A histidine on the face of a helix is the signature of Hpt domains, which typically use it to relay a phosphoryl group. The target here is an Hpt domain-containing protein from a Bacteroidales bacterium, and the binder is a 114-residue nanobody. All structures and changes in binding come from computer prediction, not laboratory measurement.

Target sequence: MNRKFKYVKLSYLKELSEESNDFIAEMINIFIRQVPVYITNMNKYLKDRNYEALNREAHTAKSSAMVFNMEETAEILKEIELTANDNNRNSISALISKAGNELNLACRELTDYLSEITNS

Starting nanobody: QVQLQESGGGLVQAGGSLRLSCAASGSIHPFFLMGWYRQAPGKQREFVAISFLGSTYYAGSVKGRFTISRDNAKNTVYLQMNSLEPEDTAVYYCNVFDDGVHYWGQGTQVTVSA

Numbering runs sequentially along each chain, without an antibody scheme. The target's His59 lies near Lys62, Ser63 and Ser64, which the nanobody meets with CDR1 and CDR3. CDR2 rests on the target helix bearing Phe23, Met27 and Ile30, while framework residues reach the target's Leu16 and Glu18.

Each candidate carries several nanobody mutations and is compared with the reference, the best design so far. At first, that is the starting nanobody.

## Candidate 1: CDR1 and CDR2 aromatics

Phe32 to Arg, Phe52 to Gly and Tyr57 to Leu are predicted to weaken binding sharply. No reliable pose emerges. The original rings cover the target's Val67, Met27 and Phe23, respectively, so removing them together probably strips away too much nonpolar contact.

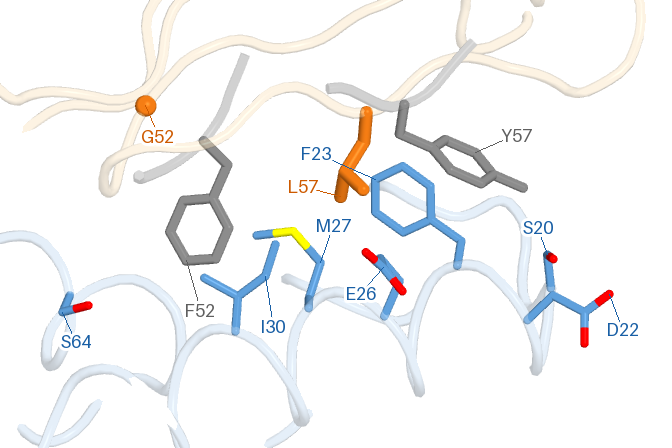
Tyr57 to Leu and Phe52 to Gly near the target's Phe23, Met27 and Ile30, with old side chains gray, new ones orange and target residues blue. Each close-up shows one of several predicted models, with close polar atoms joined by dashes; some don't hold up in repeat predictions, and the text doesn't count them.

## Candidate 2: positions 53, 99 and 100

With Leu53 to Asn, Asp99 to Gly and Gly100 to Asn, the nanobody badly underperforms in silico and cannot be placed with confidence. In the reference, Leu53 lies against the target's Ile30 and Gln34, and Asp99 forms a salt bridge with its Lys62. Losing either could matter.

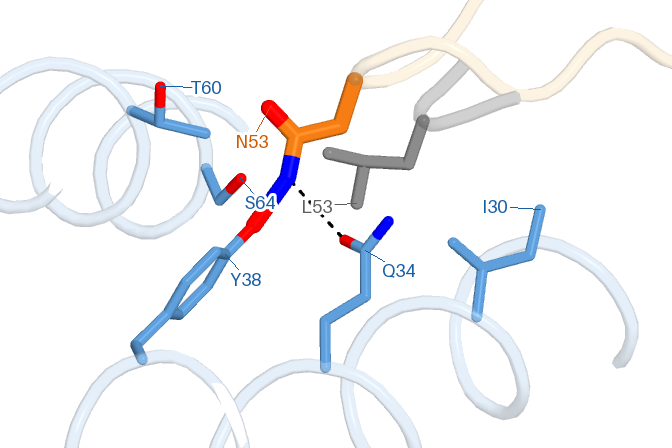
Leu53 to Asn beside the target's Ile30 and Gln34.

## Candidate 3: positions 32 and 52

Phe32 to Tyr and Phe52 to Val are predicted to strengthen binding. Tyrosine keeps a ring against the target's Ser63, Ser64 and Val67 and adds a hydrogen bond to Ser64, a natural fit for this partly polar patch. The smaller Val52 still reaches the target's Met27 and Ile30, and CDR3 gains contact with its His59. Both mutations enter the reference.

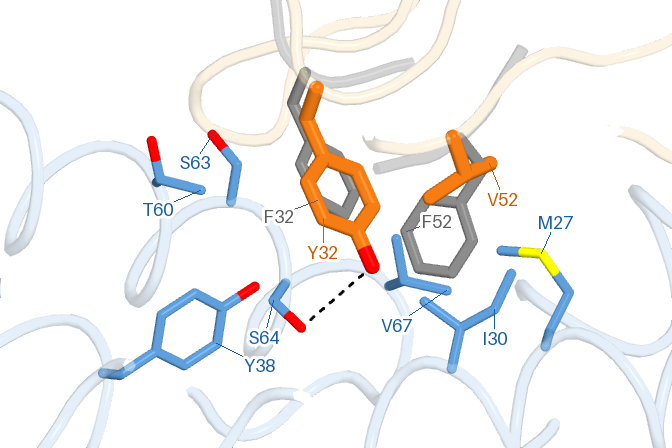
Phe32 to Tyr and Phe52 to Val near the target's Ser64, Val67, Met27 and Ile30.

## Candidate 4: four positions across the CDRs

Tyr32 to Phe, Leu53 to His, Thr56 to Ile and Phe97 to Trp make a much poorer predicted binder. Phe32 lacks the hydrogen bond to the target's Ser64 and leaves its Val67. However, His53 and Trp97 both extend their contacts, and Ile56 has no steady partner, so the size of the drop is hard to explain.

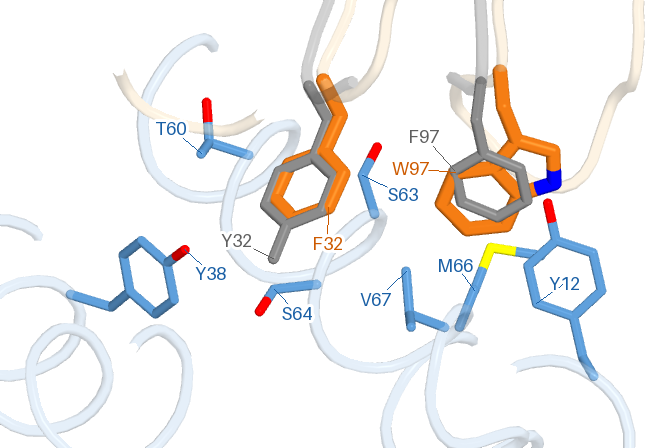
Tyr32 to Phe and Phe97 to Trp around the target's Tyr12, Ser64 and Val67.

## Candidate 5: positions 32, 53 and 57

Predicted binding diminishes greatly with Tyr32 to Asn, Leu53 to Phe and Tyr57 to Lys. Asn32 holds only the target's Ser63, while Phe53 moves onto its Ser64 and Val67. Lys57 keeps the target's Phe23 but loses Asp22 and Glu26, despite their opposite charge. The framework's hydrogen bond to the target's Glu18 also disappears.

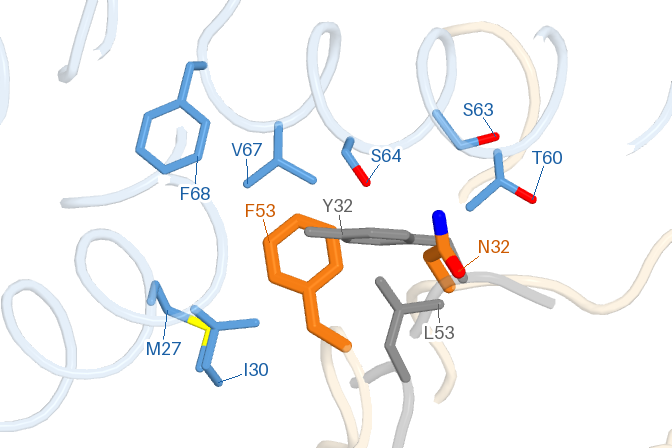
Tyr32 to Asn and Leu53 to Phe near the target's Ser63, Ser64 and Val67.

## Candidate 6: positions 56 and 98

Thr56 to Arg and Asp98 to Ser leave predicted binding about the same. Position 56 hardly engages the target with either side chain. Ser98 gives up hydrogen bonds to the target's His59 and Ser63, which suggests these are dispensable. The reference stays as it is.

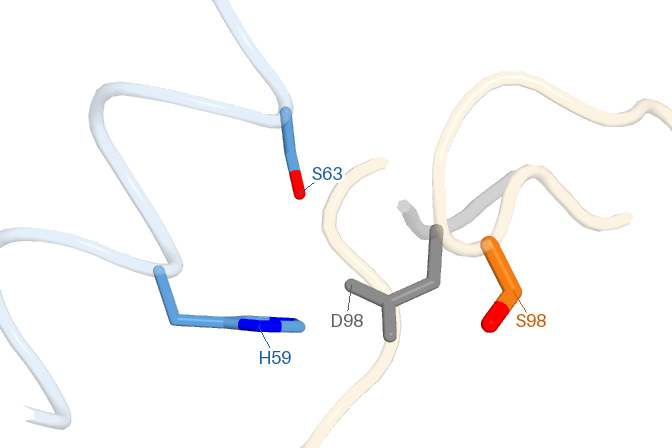
Asp98 to Ser beside the target's His59 and Ser63.

## Candidate 7: positions 33, 56, 57 and 97

The combination of Leu33 to Tyr, Thr56 to Arg, Tyr57 to Asn and Phe97 to Arg underperforms in silico. Arg97 hydrogen-bonds to the target's Tyr12 but abandons Met66 and Val67, nonpolar residues ill suited to a charge. Asn57 retains only the target's Phe23. The pose shifts, breaking hydrogen bonds to the target's Ser64 and Leu16 backbone.

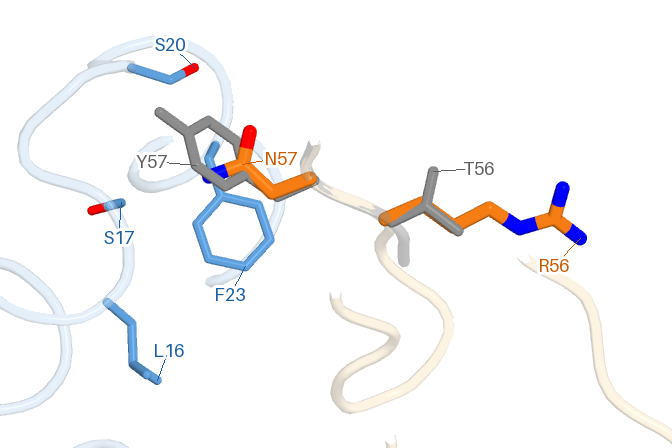
Tyr57 to Asn and Thr56 to Arg near the target's Phe23, with the old binder laid onto the new pose.

## Candidate 8: positions 29, 32, 57 and 98

His29 to Tyr, Tyr32 to Leu, Tyr57 to Met and Asp98 to Ser make no clear difference in silico, and none is kept. Tyr29 stays against the target's Arg56 and His59, while Leu32 retreats to its Ser63 alone. Flexible, nonpolar Met57 spans the target's Phe23, Glu26 and Met27, perhaps offsetting the losses elsewhere.

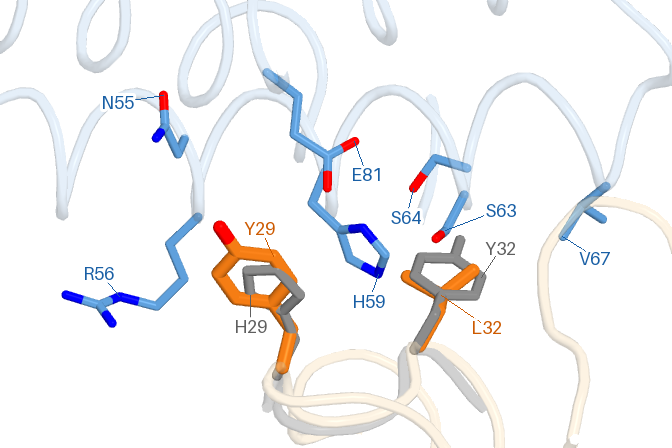
Tyr32 to Leu and His29 to Tyr near the target's Arg56, His59 and Ser63.

## Candidate 9: neighbors in CDR1

Tyr32 to Asp with Leu33 to Val gives a comparable predicted binder, leaving the reference in place. Asp32 hydrogen-bonds to the target's Ser63, and Val33 only grazes the surface. The pose shifts, costing framework hydrogen bonds while Ile50 gains the target's Leu16. Position 32 can apparently do without a ring in some arrangements.

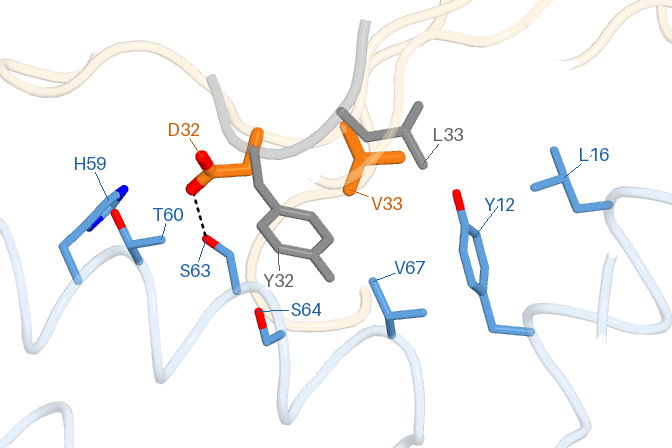
Tyr32 to Asp and Leu33 to Val near the target's Ser63, Val67 and Tyr12.

## Candidate 10: CDR2 and position 97

Ile50 to Val, Val52 to Gln, Tyr57 to Leu and Phe97 to Pro are predicted to diminish binding. Polar Gln52 trades the target's Met27 for a hydrogen bond to its Gln34, and Pro97 loses the target's Met66 and Val67. Val50 and Leu57 both still meet the target's Phe23. Reduced nonpolar coverage is one plausible cause.

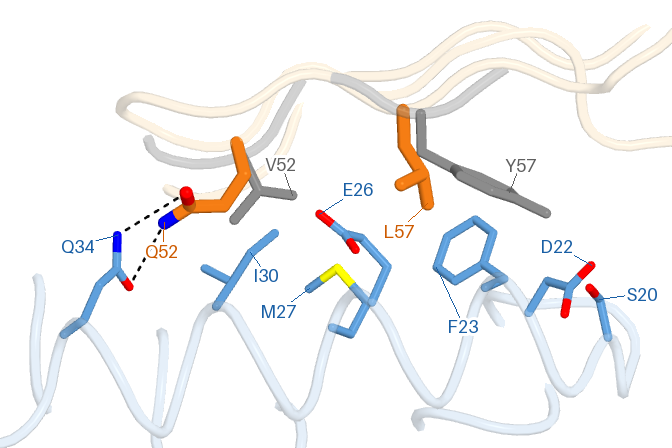
Tyr57 to Leu and Val52 to Gln along the target's Phe23, Met27, Ile30 and Gln34.

## Candidate 11: positions 33, 57 and 100

Leu33 to Phe, Tyr57 to Trp and Gly100 to Asn yield a far poorer predicted binder. Locally, little looks amiss: Phe33 presses on the target's Leu16 and Met27, Trp57 keeps tyrosine's partners, and Asn100 meets the target's Met66. Yet hydrogen bonds to the target's Glu18 and Ser63 vanish, so the added bulk may disturb the wider fit.

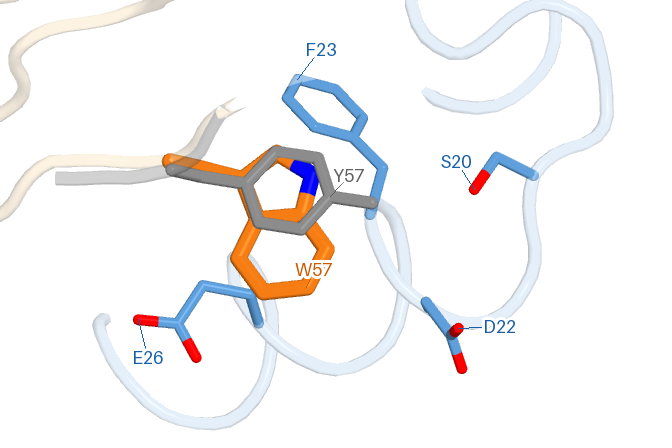
Tyr57 to Trp beside the target's Asp22, Phe23 and Glu26.

## Candidate 12: two tyrosines

Together, Tyr32 to His and Tyr57 to Phe are predicted to weaken binding. Both positions stay aromatic but cover less. His32 loses the target's Val67 and the hydrogen bond to its Ser64, while Phe57 touches only the target's Phe23. The nanobody's Ser55 also lets go of the target's Arg33.

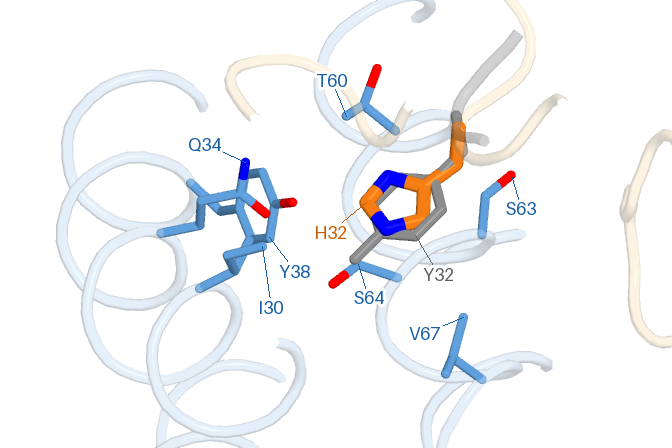
Tyr32 to His near the target's Ser63, Ser64 and Val67.

## Candidate 13: positions 32 and 98

Tyr32 to Thr and Asp98 to Arg underperform severely in silico. Without a dependable pose, the cause is uncertain. Position 32 has tolerated smaller residues and position 98 has tolerated serine, so one possibility is that a long, positive arginine fits poorly near the target's His59 and Lys62.

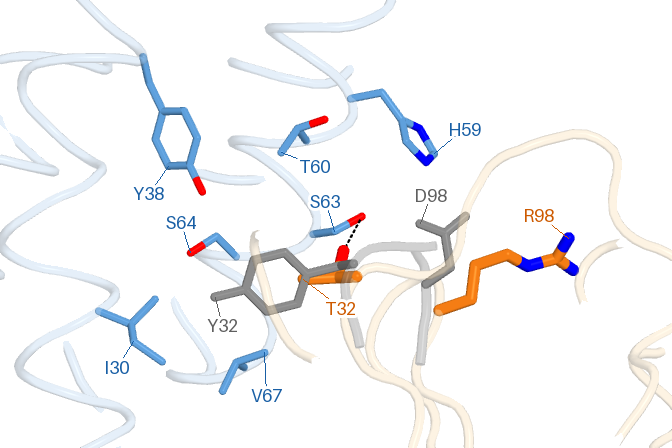
Tyr32 to Thr and Asp98 to Arg near the target's His59, Ser63 and Ser64.

## Candidate 14: positions 29, 57, 99 and 102

His29 to Tyr, Tyr57 to Ile, Asp99 to Glu and His102 to Thr outperform the reference in silico. Ile57 exchanges the target's Asp22 for Met27 while keeping Phe23 and Glu26, a more hydrophobic setting that suits it. Glu99 preserves the salt bridge to the target's Lys62, Thr102 the hydrogen bond to its Tyr12, and Tyr29 the packing on its Arg56 and His59. No single mutation can take the credit, and all four carry forward.

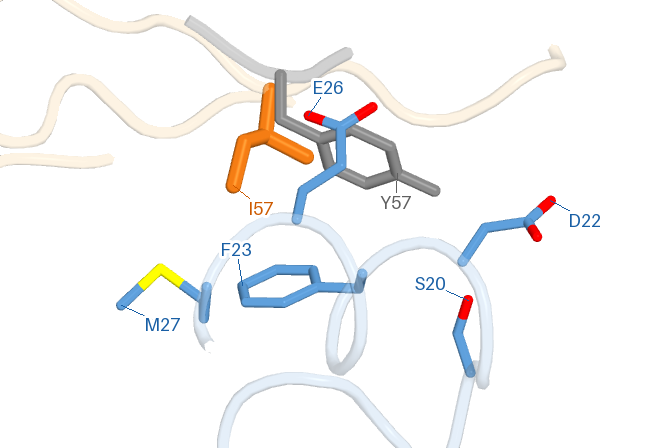
Tyr57 to Ile beside the target's Phe23, Glu26 and Met27.

## Candidate 15: positions 28, 54 and 55

Ile28 to Lys, Gly54 to Glu and Ser55 to Asp are predicted to boost binding. Asp55 stays on the target's Ile30 and adds a salt bridge to its Arg33, the likeliest contributor because Lys28 and Glu54 make no lasting contact. Meanwhile, Tyr32 gains a hydrogen bond to the target's Gln34, and Ile57 reaches its Ile30. This candidate becomes the reference.

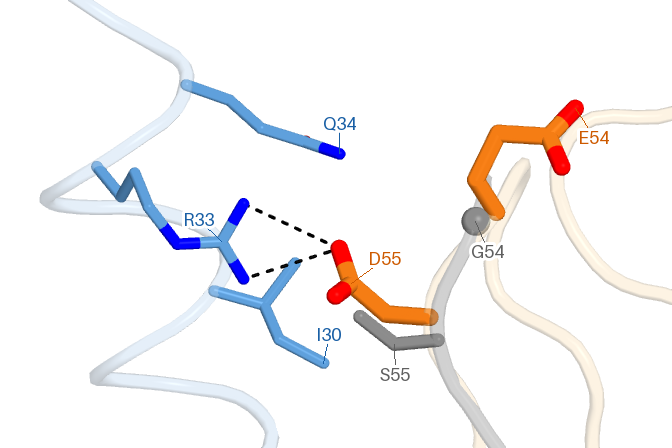
Ser55 to Asp and Gly54 to Glu near the target's Ile30, Arg33 and Gln34.

## Candidate 16: CDR2 and position 99

Val52 to Met, Asp55 to Met, Thr56 to Tyr and Glu99 to His are predicted to weaken binding substantially. Met52 keeps valine's partners, and Tyr56 finds none. Met55 and His99 give up the salt bridges to the target's Arg33 and Lys62, and leaving both positive charges unpaired probably hurts.

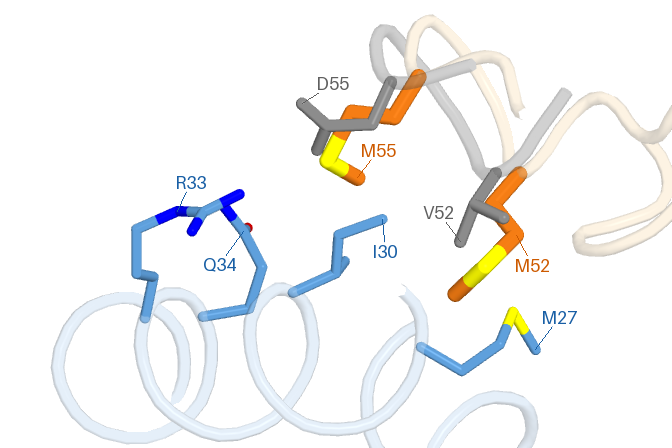
Val52 to Met and Asp55 to Met near the target's Met27, Ile30 and Arg33.

## Candidate 17: positions 30, 55 and 97

Predicted binding holds roughly level with Pro30 to Asn, Asp55 to Asn and Phe97 to Leu, so the reference stands. Asn30 stays clear of the interface, and Asn55 replaces the salt bridge to the target's Arg33 with a hydrogen bond. Leu97 keeps the target's Tyr12 but loses Met66 and Val67, so those contacts alone seem unlikely to explain the earlier drops involving position 97.

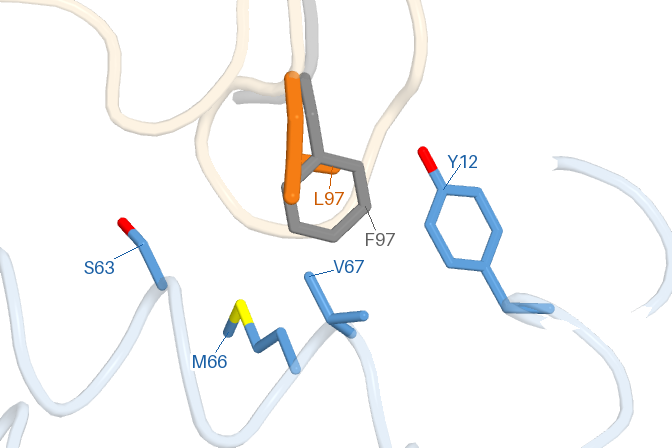
Phe97 to Leu near the target's Tyr12, Met66 and Val67.

## Candidate 18: positions 29, 33, 52 and 55

A much poorer predicted binder results from Tyr29 to Trp, Leu33 to Asp, Val52 to Leu and Asp55 to Asn. Trp29 adds a hydrogen bond to the target's Glu81, and Leu52 keeps valine's contacts. But Asp33 brings a charge near the target's nonpolar Val67, which may be costly, and this time Asn55 misses the target's Arg33.

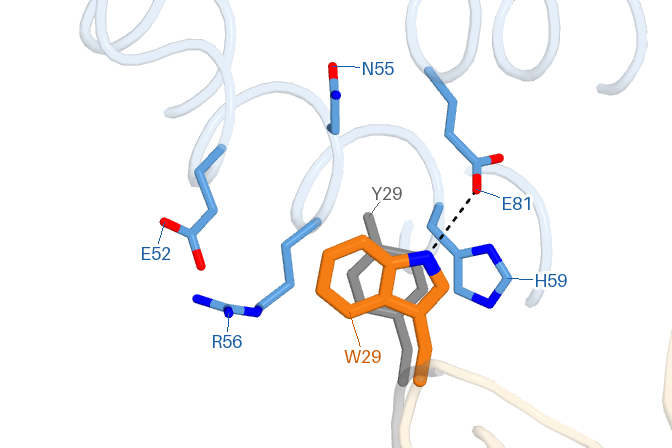
Tyr29 to Trp among the target's Asn55, Arg56, His59 and Glu81.

## Candidate 19: positions 29, 33 and 102

Tyr29 to Phe, Leu33 to Ser and Thr102 to Ile underperform in silico. Phe29 keeps tyrosine's contacts, but small, polar Ser33 loses the target's Val67. Ile102 touches the target's Tyr12 without being able to hydrogen-bond to it. Either loss could contribute.

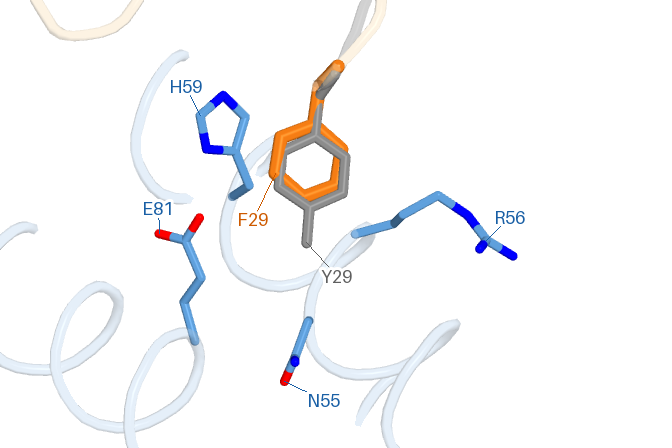
Tyr29 to Phe beside the target's Arg56 and His59.

## The resulting nanobody

Candidate 15 is the best design overall, combining its own mutations with those of candidates 3 and 14. It is a far better predicted binder than the start, with a confidently modelled interface.

Final sequence: QVQLQESGGGLVQAGGSLRLSCAASGSKYPFYLMGWYRQAPGKQREFVAISVLEDTIYAGSVKGRFTISRDNAKNTVYLQMNSLEPEDTAVYYCNVFDEGVTYWGQGTQVTVSA

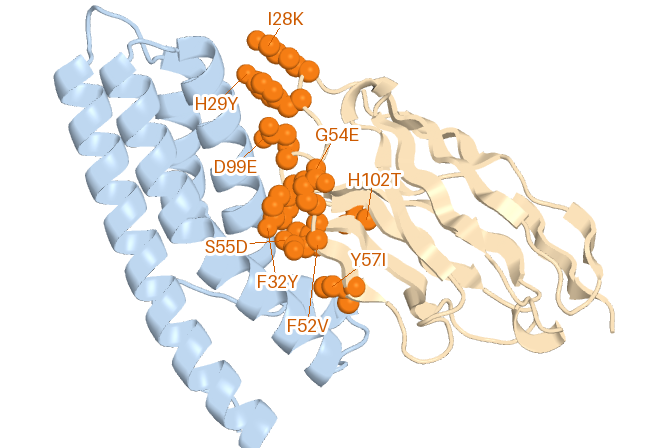
The final complex, with the target pale blue, the nanobody pale orange and side chains that differ from the start as orange spheres.

## What this target wants

The predictions favor modest hydrophobic side chains over the target's Phe23, Met27 and Ile30, supplied by the nanobody's Ile50, Val52 and Ile57. Framework Tyr37 and Phe47 extend the interface to the target's Leu16 and Glu18.

Around the target's Ser64 and Val67, the favored arrangement uses Tyr32, which both packs and hydrogen-bonds, alongside nonpolar Leu33 and Phe97. Leucine or aspartate at 32, and leucine at 97, are tolerated in some combinations. A ring at nanobody position 29 covers the target's Arg56 and His59, and a hydrogen-bonding residue at 102 meets its Tyr12.

For the target's positive charges, the predictions favor an acid at nanobody position 99 facing Lys62, and an acid or another hydrogen-bond acceptor at 55 facing Arg33.

They disfavor candidates that remove the acid at 99, replace Leu53, put aromatic or polar residues at 33, or place arginine at 32, 97 or 98. Extra bulk and extra contacts are no guarantee of better predicted binding. Because every mutation is tested alongside others, these preferences remain inferences about combinations.